# Notebook: a minibinder for a HigA-family antidote protein

The target is a bacterial addiction module antidote protein of the HigA family, the antitoxin half of a toxin-antitoxin pair. The binder is a 91-residue minibinder.

Target sequence: MSIRTEDLATMDFSDVATGEKLPPIHPGEILLEEFLKPMGITQYRLAKEIGVPQRRIGEIVAGKRAITADTGLRLSRFFGLNDSFWVGLQTDYDVEMARDKLADTLVAIQPWKENHQTFS

Starting binder, the first template: MSHMHLSLLRMLADLADAAGLSSDDPEVATAARRVVEIVRQVRERGEGLTPRQRDVLIENGTVLRDAFDDAGEDTEAMVTDRLIRRLERLQ

Predicted complex (target, then binder):
Amino acid sequence: MSIRTEDLATMDFSDVATGEKLPPIHPGEILLEEFLKPMGITQYRLAKEIGVPQRRIGEIVAGKRAITADTGLRLSRFFGLNDSFWVGLQTDYDVEMARDKLADTLVAIQPWKENHQTFS
Amino acid sequence: MSHMHLSLLRMLADLADAAGLSSDDPEVATAARRVVEIVRQVRERGEGLTPRQRDVLIENGTVLRDAFDDAGEDTEAMVTDRLIRRLERLQ
């Protein structure tokens, strides 16, 4: 099937929504399940190749440690991916986790533009 | 995983951007734009993936996977293929 470019601008790709929102996946689970396991790379081998302690990899994979910019760049280099690949996944995870916890709090915050409109 | 999480969709969009930037093939560029647009729609609705969105992602993700394969970008091809298989298992 082929969809022409102008059709993208007008096409509605959605129909009936499921209504259920799944929790975000920690990037360590993505690292383990989508990269290490399929590629046959052990956590020990990965830690050695990117020059970090093995315990750090284990904690990341277990979802107990965030991927920092330092570790993310090392992972991106090792896998041949763009520099922001892993940090981007971590950032999205952190934002989604925080949004879930702060839902009521965020609604109560008045945007500056709405709160400081010109008085007449 | 039997469900498609927003993190996995973000990953597919990142792969789509990479494929679109590195390829001269208009079909790849079009597929990349479709993938990015679907992820944008999902984010705006705040709801799960619809069957139509799934089908469009599978079709266009396959174009991206094949482009990565043709370019010898084995890691990207492998990850894209795994994401497509997850989409195929959604019901």

The site on the target combines helix residues (D15, T18, G19, I30, E33, E34, F35, P38, M39, F78, F79, F85, G88, L89, D92, E96, R99) with loop residues (L22, P23, P24, I25, G80, L81, N82). It is a greasy surface edged with acidic side chains. Nothing here was measured: structures and binding effects alike are computed predictions.

Each step tests one or more replacements on the current template, the best design so far.

## 1. R82Y

R82Y and its consequence for complex formation with the target: a large predicted loss. The template is unchanged. Binder R82, on helix 4, forms a salt bridge with target E34, hydrogen-bonds to the backbone of E33 and lies against P38. With Y82 the model settles on no reliable pose, so its new contacts are unknown. A likely reason is that tyrosine, though large, has no positive charge to offer E34.

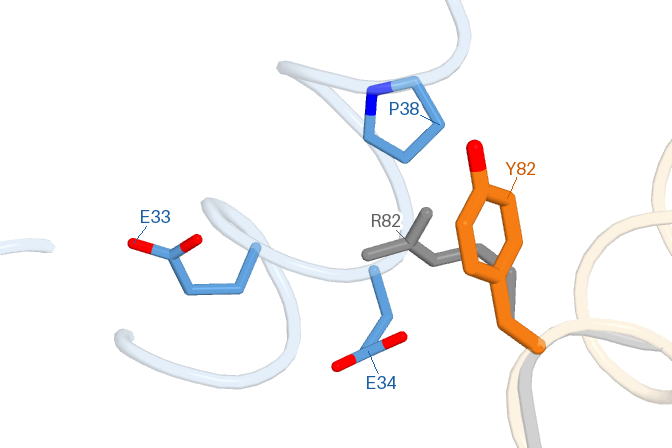
Close-up of R82Y laid onto the earlier design's pose, with the old side chain gray, the new one orange and target residues E33, E34 and P38 blue. The close-ups each come from a single predicted structure, whose polar contacts are dashed; the discussion ignores those that don't recur across predictions.

## 2. R82S

Consider R82S, which is predicted to worsen binding greatly; the template stays. The position is the same, facing target E33, E34 and P38. Serine is small and neutral, so it probably gives up both the charge pairing with E34 and much of the bulk against P38. Again the modelled pose is too uncertain to read contacts from.

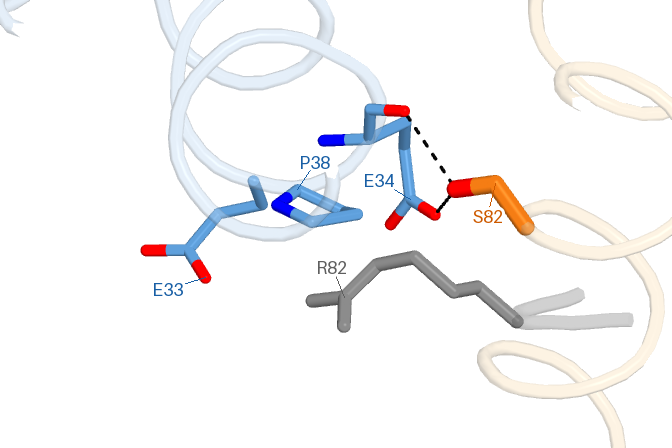
Close-up of R82S near target residues E33, E34 and P38.

## 3. H5I

In the H5I variant, recognition of the target is predicted to be much poorer, and H5 stays in the template. H5 sits in the loop before helix 1. It touches target L22 and I25, and its side chain hydrogen-bonds to the backbone of P23. Isoleucine suits the greasy neighbors but cannot make that hydrogen bond, which may be the cost. No dependable pose emerges to confirm it.

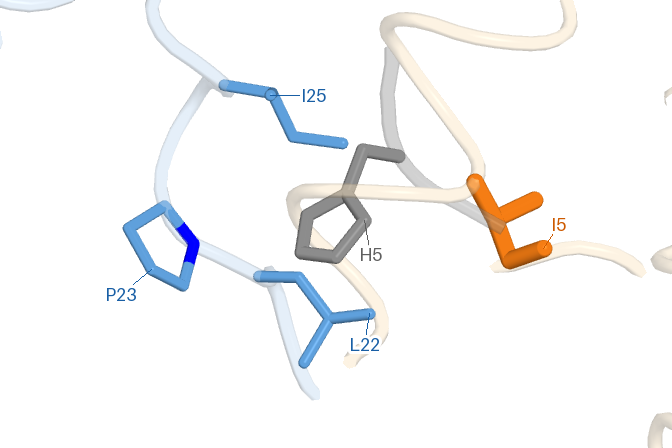
Close-up of H5I laid onto the earlier design's pose, near target residues L22, P23 and I25.

## 4. T30W/M78T

The T30W/M78T variant probably binds far less strongly, by prediction, and neither replacement is kept. T30, on helix 2, has no steady contact with the target; M78, on helix 4, rests on target M39. Threonine is shorter and more polar than methionine, so it may serve M39 less well. The pose is unresolved, and the pair does not show which replacement does the harm.

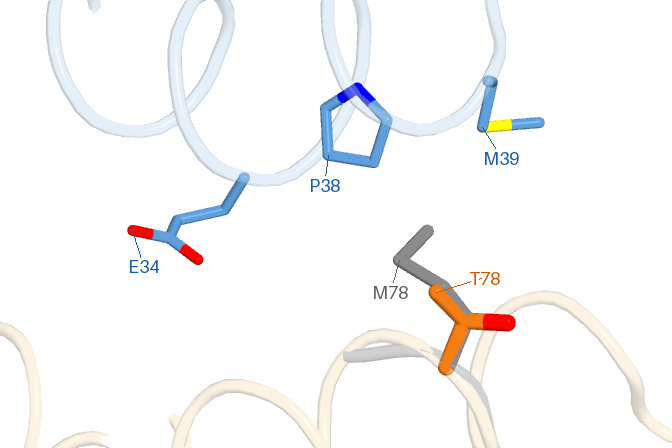
Close-up of M78T laid onto the earlier design's pose, near target residues E34, P38 and M39.

## 5. H5W/T50S

Checked in silico, H5W/T50S looks like a binder downgrade, so the template stands. H5 again supplies the contacts with target L22, P23 and I25, while T50, in a loop, touches target V16. Tryptophan is much bulkier than histidine and may not fit the same space; serine is slightly smaller than threonine. With both changed at once and no firm pose, the loss cannot be assigned to either.

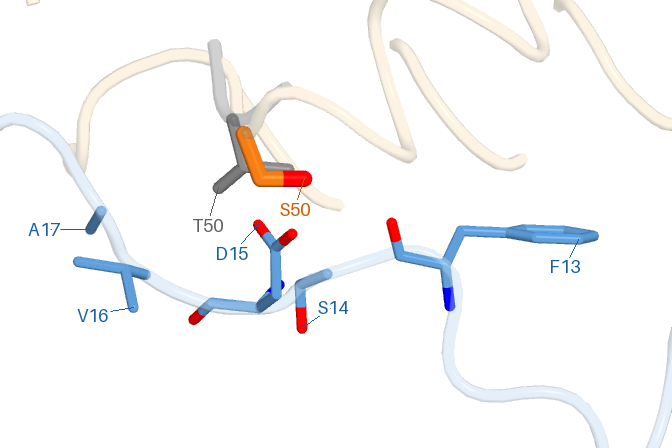
Close-up of T50S laid onto the earlier design's pose, near target residues F13, S14, D15, V16 and A17.

## 6. R82L

Here's the takeaway for R82L: predicted binding deteriorates sharply, and R82 remains. Leucine could still offer a greasy surface to target P38, but it has neither the charge for E34 nor a polar group for the backbone of E33. That missing polarity is the probable reason, although the model gives no clear pose for L82.

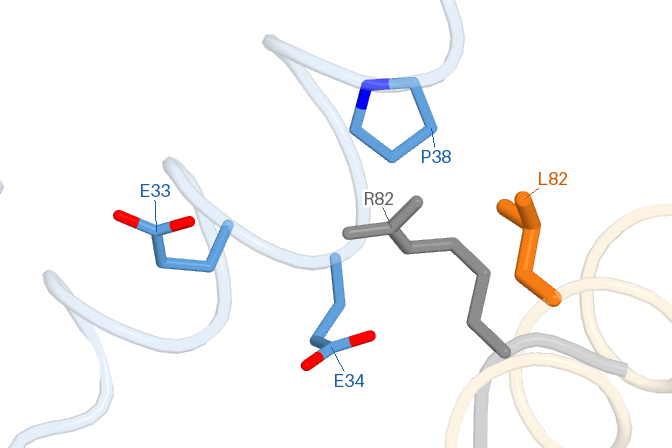
Close-up of R82L near target residues E33, E34 and P38.

## 7. L49M

L49M and its consequence for complex formation with the target: a predicted loss. The template is unchanged. L49 lies in a loop and has no steady target contact, and the variant's pose is not trustworthy. Leucine and methionine are both hydrophobic, so the contacts leave this result unexplained.

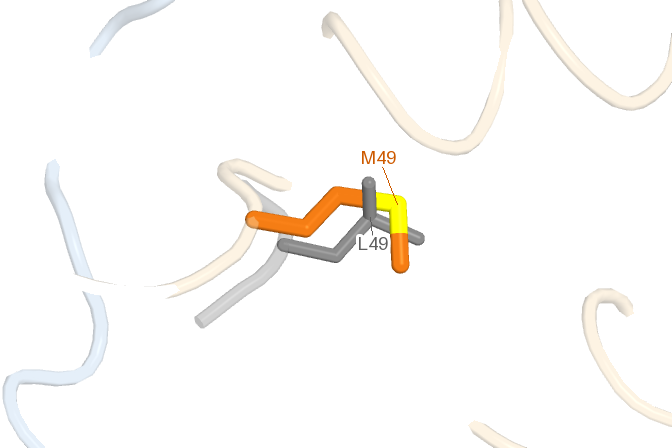
Close-up of L49M, with no target residue close enough to be drawn.

## 8. R82H

Consider R82H, which is predicted to worsen binding greatly; arginine is retained. Histidine can hydrogen-bond, but it is shorter than arginine and mostly uncharged at neutral pH. It is therefore probably a weak substitute for the salt bridge with target E34. As with the other replacements here, no convincing pose is found.

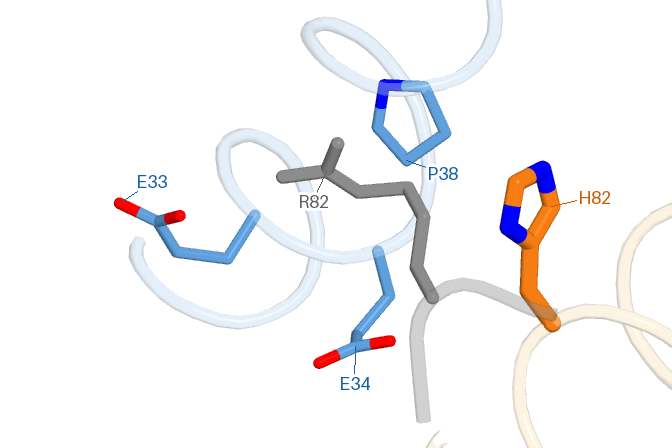
Close-up of R82H near target residues E33, E34 and P38.

## 9. Q53M

In the Q53M variant, recognition of the target is predicted to be better, and M53 enters the template. The residue is on helix 3, and both the old and the new side chain lie against target F13. Methionine is the more hydrophobic of the two, which plausibly suits an aromatic neighbor better than glutamine's polar amide.

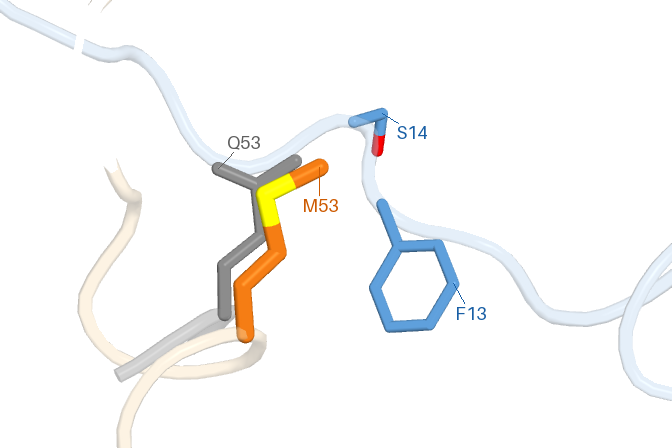
Close-up of Q53M near target residues F13 and S14.

## 10. H3L/A18D

The H3L/A18D variant probably binds more strongly, by prediction, and both replacements are carried forward. In the N-terminal loop, H3 touches target E20 in the current pose, whereas L3 meets L22, a greasy match. On helix 1, A18 has no steady target contact, whereas D18 hydrogen-bonds to target N82. Nearby, R10 gains a salt bridge with E96, but M11 leaves F35 and R43 comes close to the like-charged R99. The gain belongs to the pair; neither replacement is tested alone.

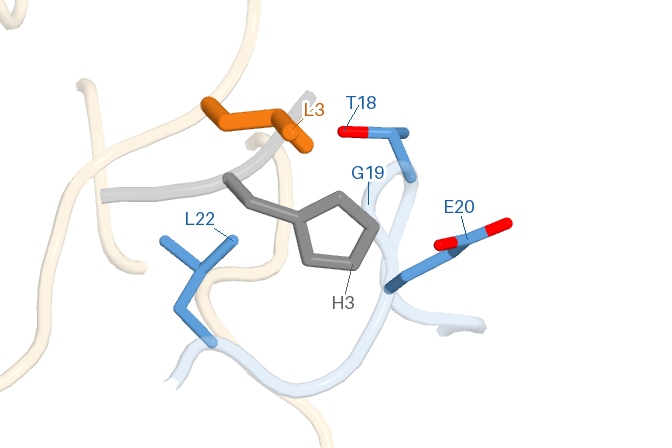
Close-up of H3L near target residues T18, G19, E20 and L22.

## 11. M4T/T75I

Checked in silico, M4T/T75I looks like a binder downgrade, and neither replacement is kept. M4, in the N-terminal loop, only grazes target L22, and T4 does the same. On helix 4, T75 touches F35 and hydrogen-bonds to the backbone of F79; I75 instead lies on M39 and F79. R10 loses its salt bridge with E96 and D14 its hydrogen bond to N82, though R43 gains a salt bridge with D92. Those losses may matter, but the pair hides which replacement is responsible.

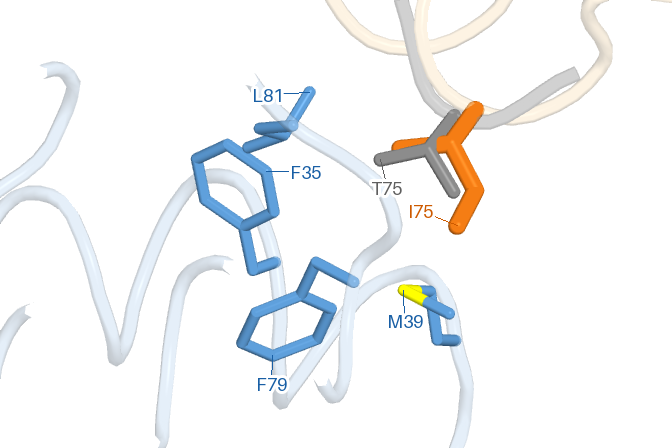
Close-up of T75I near target residues F35, M39, F79 and L81.

## 12. M4T

Here's the takeaway for M4T: predicted binding deteriorates sharply, so M4 stays. Position 4 itself still only grazes target L22. Elsewhere, L3 moves off L22, R10 loses its salt bridge with E96 and D14 loses its hydrogen bond to N82, while R10 gains contact with G88 and L89. Direct contacts at position 4 do not explain so large an effect; the disturbed neighbors are only a possible clue.

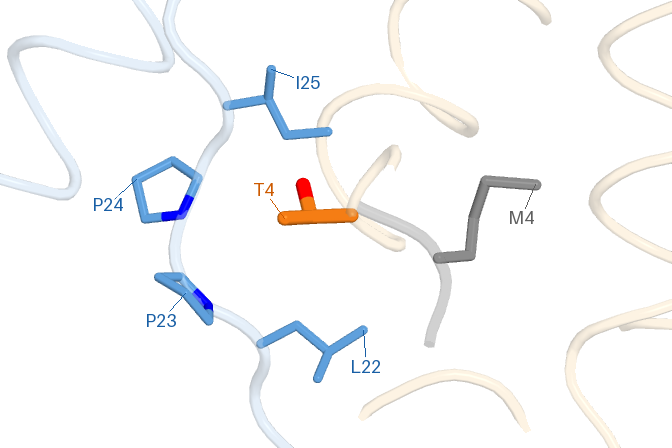
Close-up of M4T, the old binder laid onto the new pose, near target residues L22, P23, P24 and I25.

## 13. D14H

D14H and its consequence for complex formation with the target: a predicted gain. H14 joins the template. D14, on helix 1, hydrogen-bonds to target N82; H14 instead lies on G88 and hydrogen-bonds to D92. Removing an acid from the neighborhood of acidic D92 probably eases repulsion. The whole pose shifts too, so this contact need not be the full story.

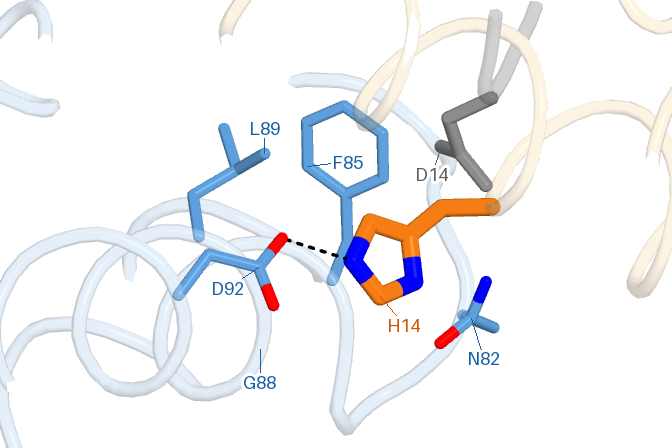
Close-up of D14H near target residues N82, F85, G88, L89 and D92.

## 14. T75I

Consider T75I, which is predicted to leave binding about the same; the template keeps T75. Threonine touches target F35, F79 and L81 and hydrogen-bonds to the backbone of F79. Isoleucine gives up that bond and the L81 contact but reaches M39 while holding F35 and F79. Added greasy contact may roughly offset the lost hydrogen bond, within a shifted pose.

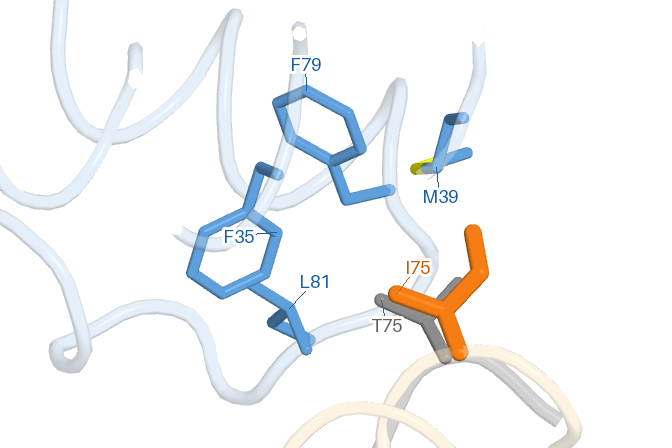
Close-up of T75I near target residues F35, M39, F79 and L81.

## 15. L15F

In the L15F variant, recognition of the target is predicted to be intact, with no clear change, and L15 stays in the template. Both side chains, on helix 1, lie against target F85. Both are hydrophobic, which probably explains the tolerance. The pose shifts, bringing M11 onto F35 and L8 onto E34, without a clear predicted benefit.

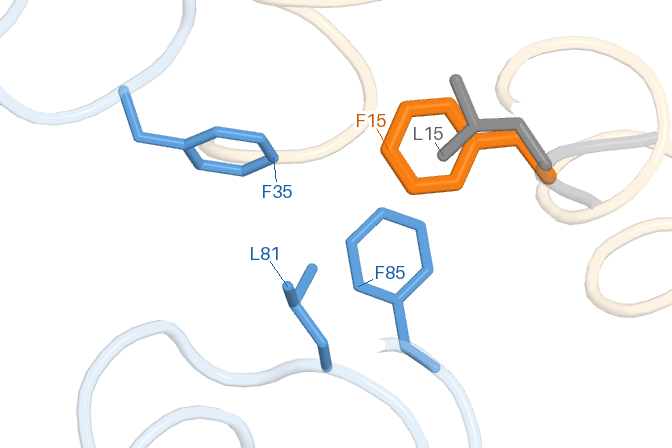
Close-up of L15F, the old binder laid onto the new pose, near target residues F35, L81 and F85.

## 16. T75I/E76A

The T75I/E76A variant probably binds more strongly, by prediction, and both replacements enter the template. I75 again trades the hydrogen bond to the backbone of F79 for contact with M39, keeping F35 and F79. Next to it on helix 4, E76 touches target L81, which A76 only grazes. Removing a charge beside a greasy leucine may help. H14 also gains L89, while R43 loses a salt bridge with E96. T75I alone made no clear difference, but E76A is untested alone, so the gain stays with the pair.

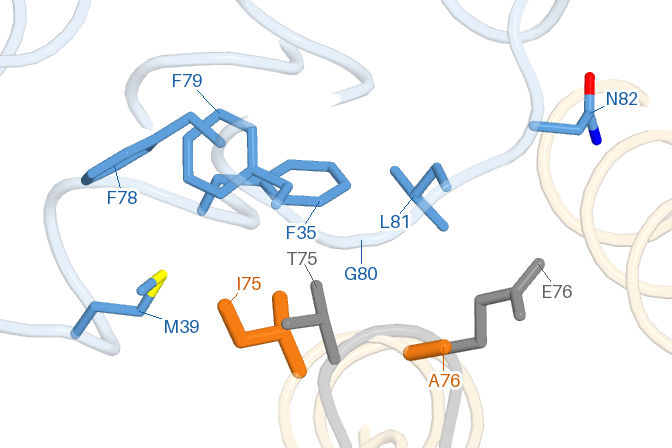
Close-up of T75I/E76A near target residues F35, M39, F78, F79, G80, L81 and N82.

## 17. G61A

Checked in silico, G61A looks like a wash, and G61 is retained. This helix 3 position has no steady target contact before or after the replacement. Alanine adds only a methyl group, apparently away from the interface, which fits the flat prediction.

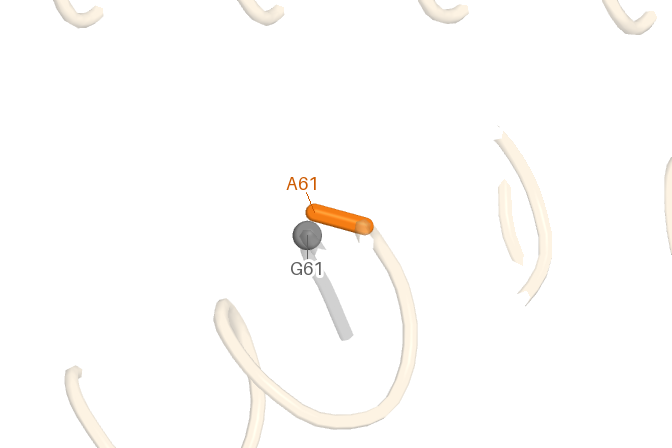
Close-up of G61A, with no target residue close enough to be drawn.

## 18. M4T/E73D

Here's the takeaway for M4T/E73D: predicted binding deteriorates, and the template is unchanged. In this pose M4 has no steady target contact, yet T4 touches V16, L22 and I25. E73, in the loop before helix 4, grazes G80; the shorter D73 does not. The added contacts at position 4 do not explain the loss, and the pair leaves its source open.

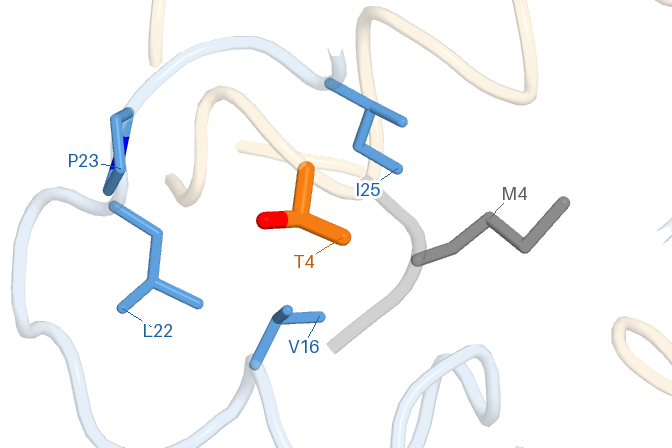
Close-up of M4T, the old binder laid onto the new pose, near target residues V16, L22, P23 and I25.

## The final template

The best design carries Q53M, H3L, A18D, D14H, T75I and E76A. It is predicted to bind far better than the starting binder, with a confidently modelled interface.

Final binder: MSLMHLSLLRMLAHLADDAGLSSDDPEVATAARRVVEIVRQVRERGEGLTPRMRDVLIENGTVLRDAFDDAGEDIAAMVTDRLIRRLERLQ

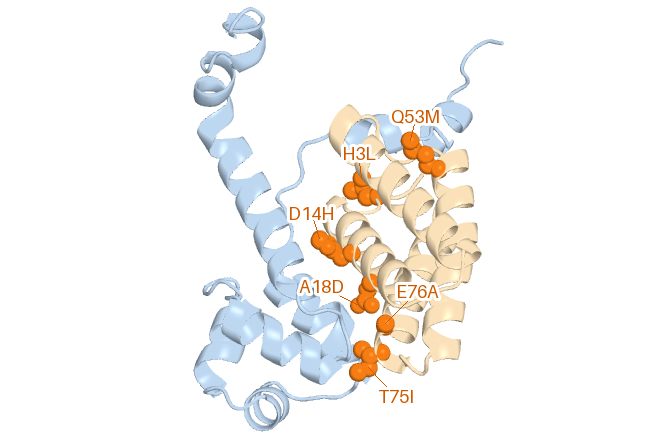
The whole final complex, with the target pale blue, the binder pale orange and the side chains that differ from the start shown as orange spheres.

## What this target wants from a binder

The predictions favor a long, positively charged side chain at binder position 82, facing target E33, E34 and P38. Tyrosine, serine, leucine and histidine all bring large predicted losses there. R86 also pairs with E34, and R10 with E96, though neither was varied. Positive charge suits these acids, but R10 and R43 both lie close to target R99, so more of it there is a risk.

Position 5 favors histidine, which combines contact with L22, P24 and I25 and a hydrogen bond to the backbone of P23. Isoleucine loses heavily; tryptophan was tried only alongside T50S.

On helix 1, histidine at 14 suits D92, G88 and L89 better than an acid does. Aspartate at 18 bonds with N82, though its benefit was never separated from that of H3L. Position 15 needs a hydrophobic side chain against F85, and leucine and phenylalanine appear equivalent.

On helix 4, isoleucine at 75 fits F35, M39 and F79, but its gain appears only together with E76A. Methionine at 53 is favored over glutamine, although the final pose shows no steady contact from it, nor from L3.

Avoid threonine at position 4: it loses alone and in both combinations, for reasons the contacts do not reveal. Nor is distance from the target a guarantee of freedom: G61A is tolerated, but L49M is not.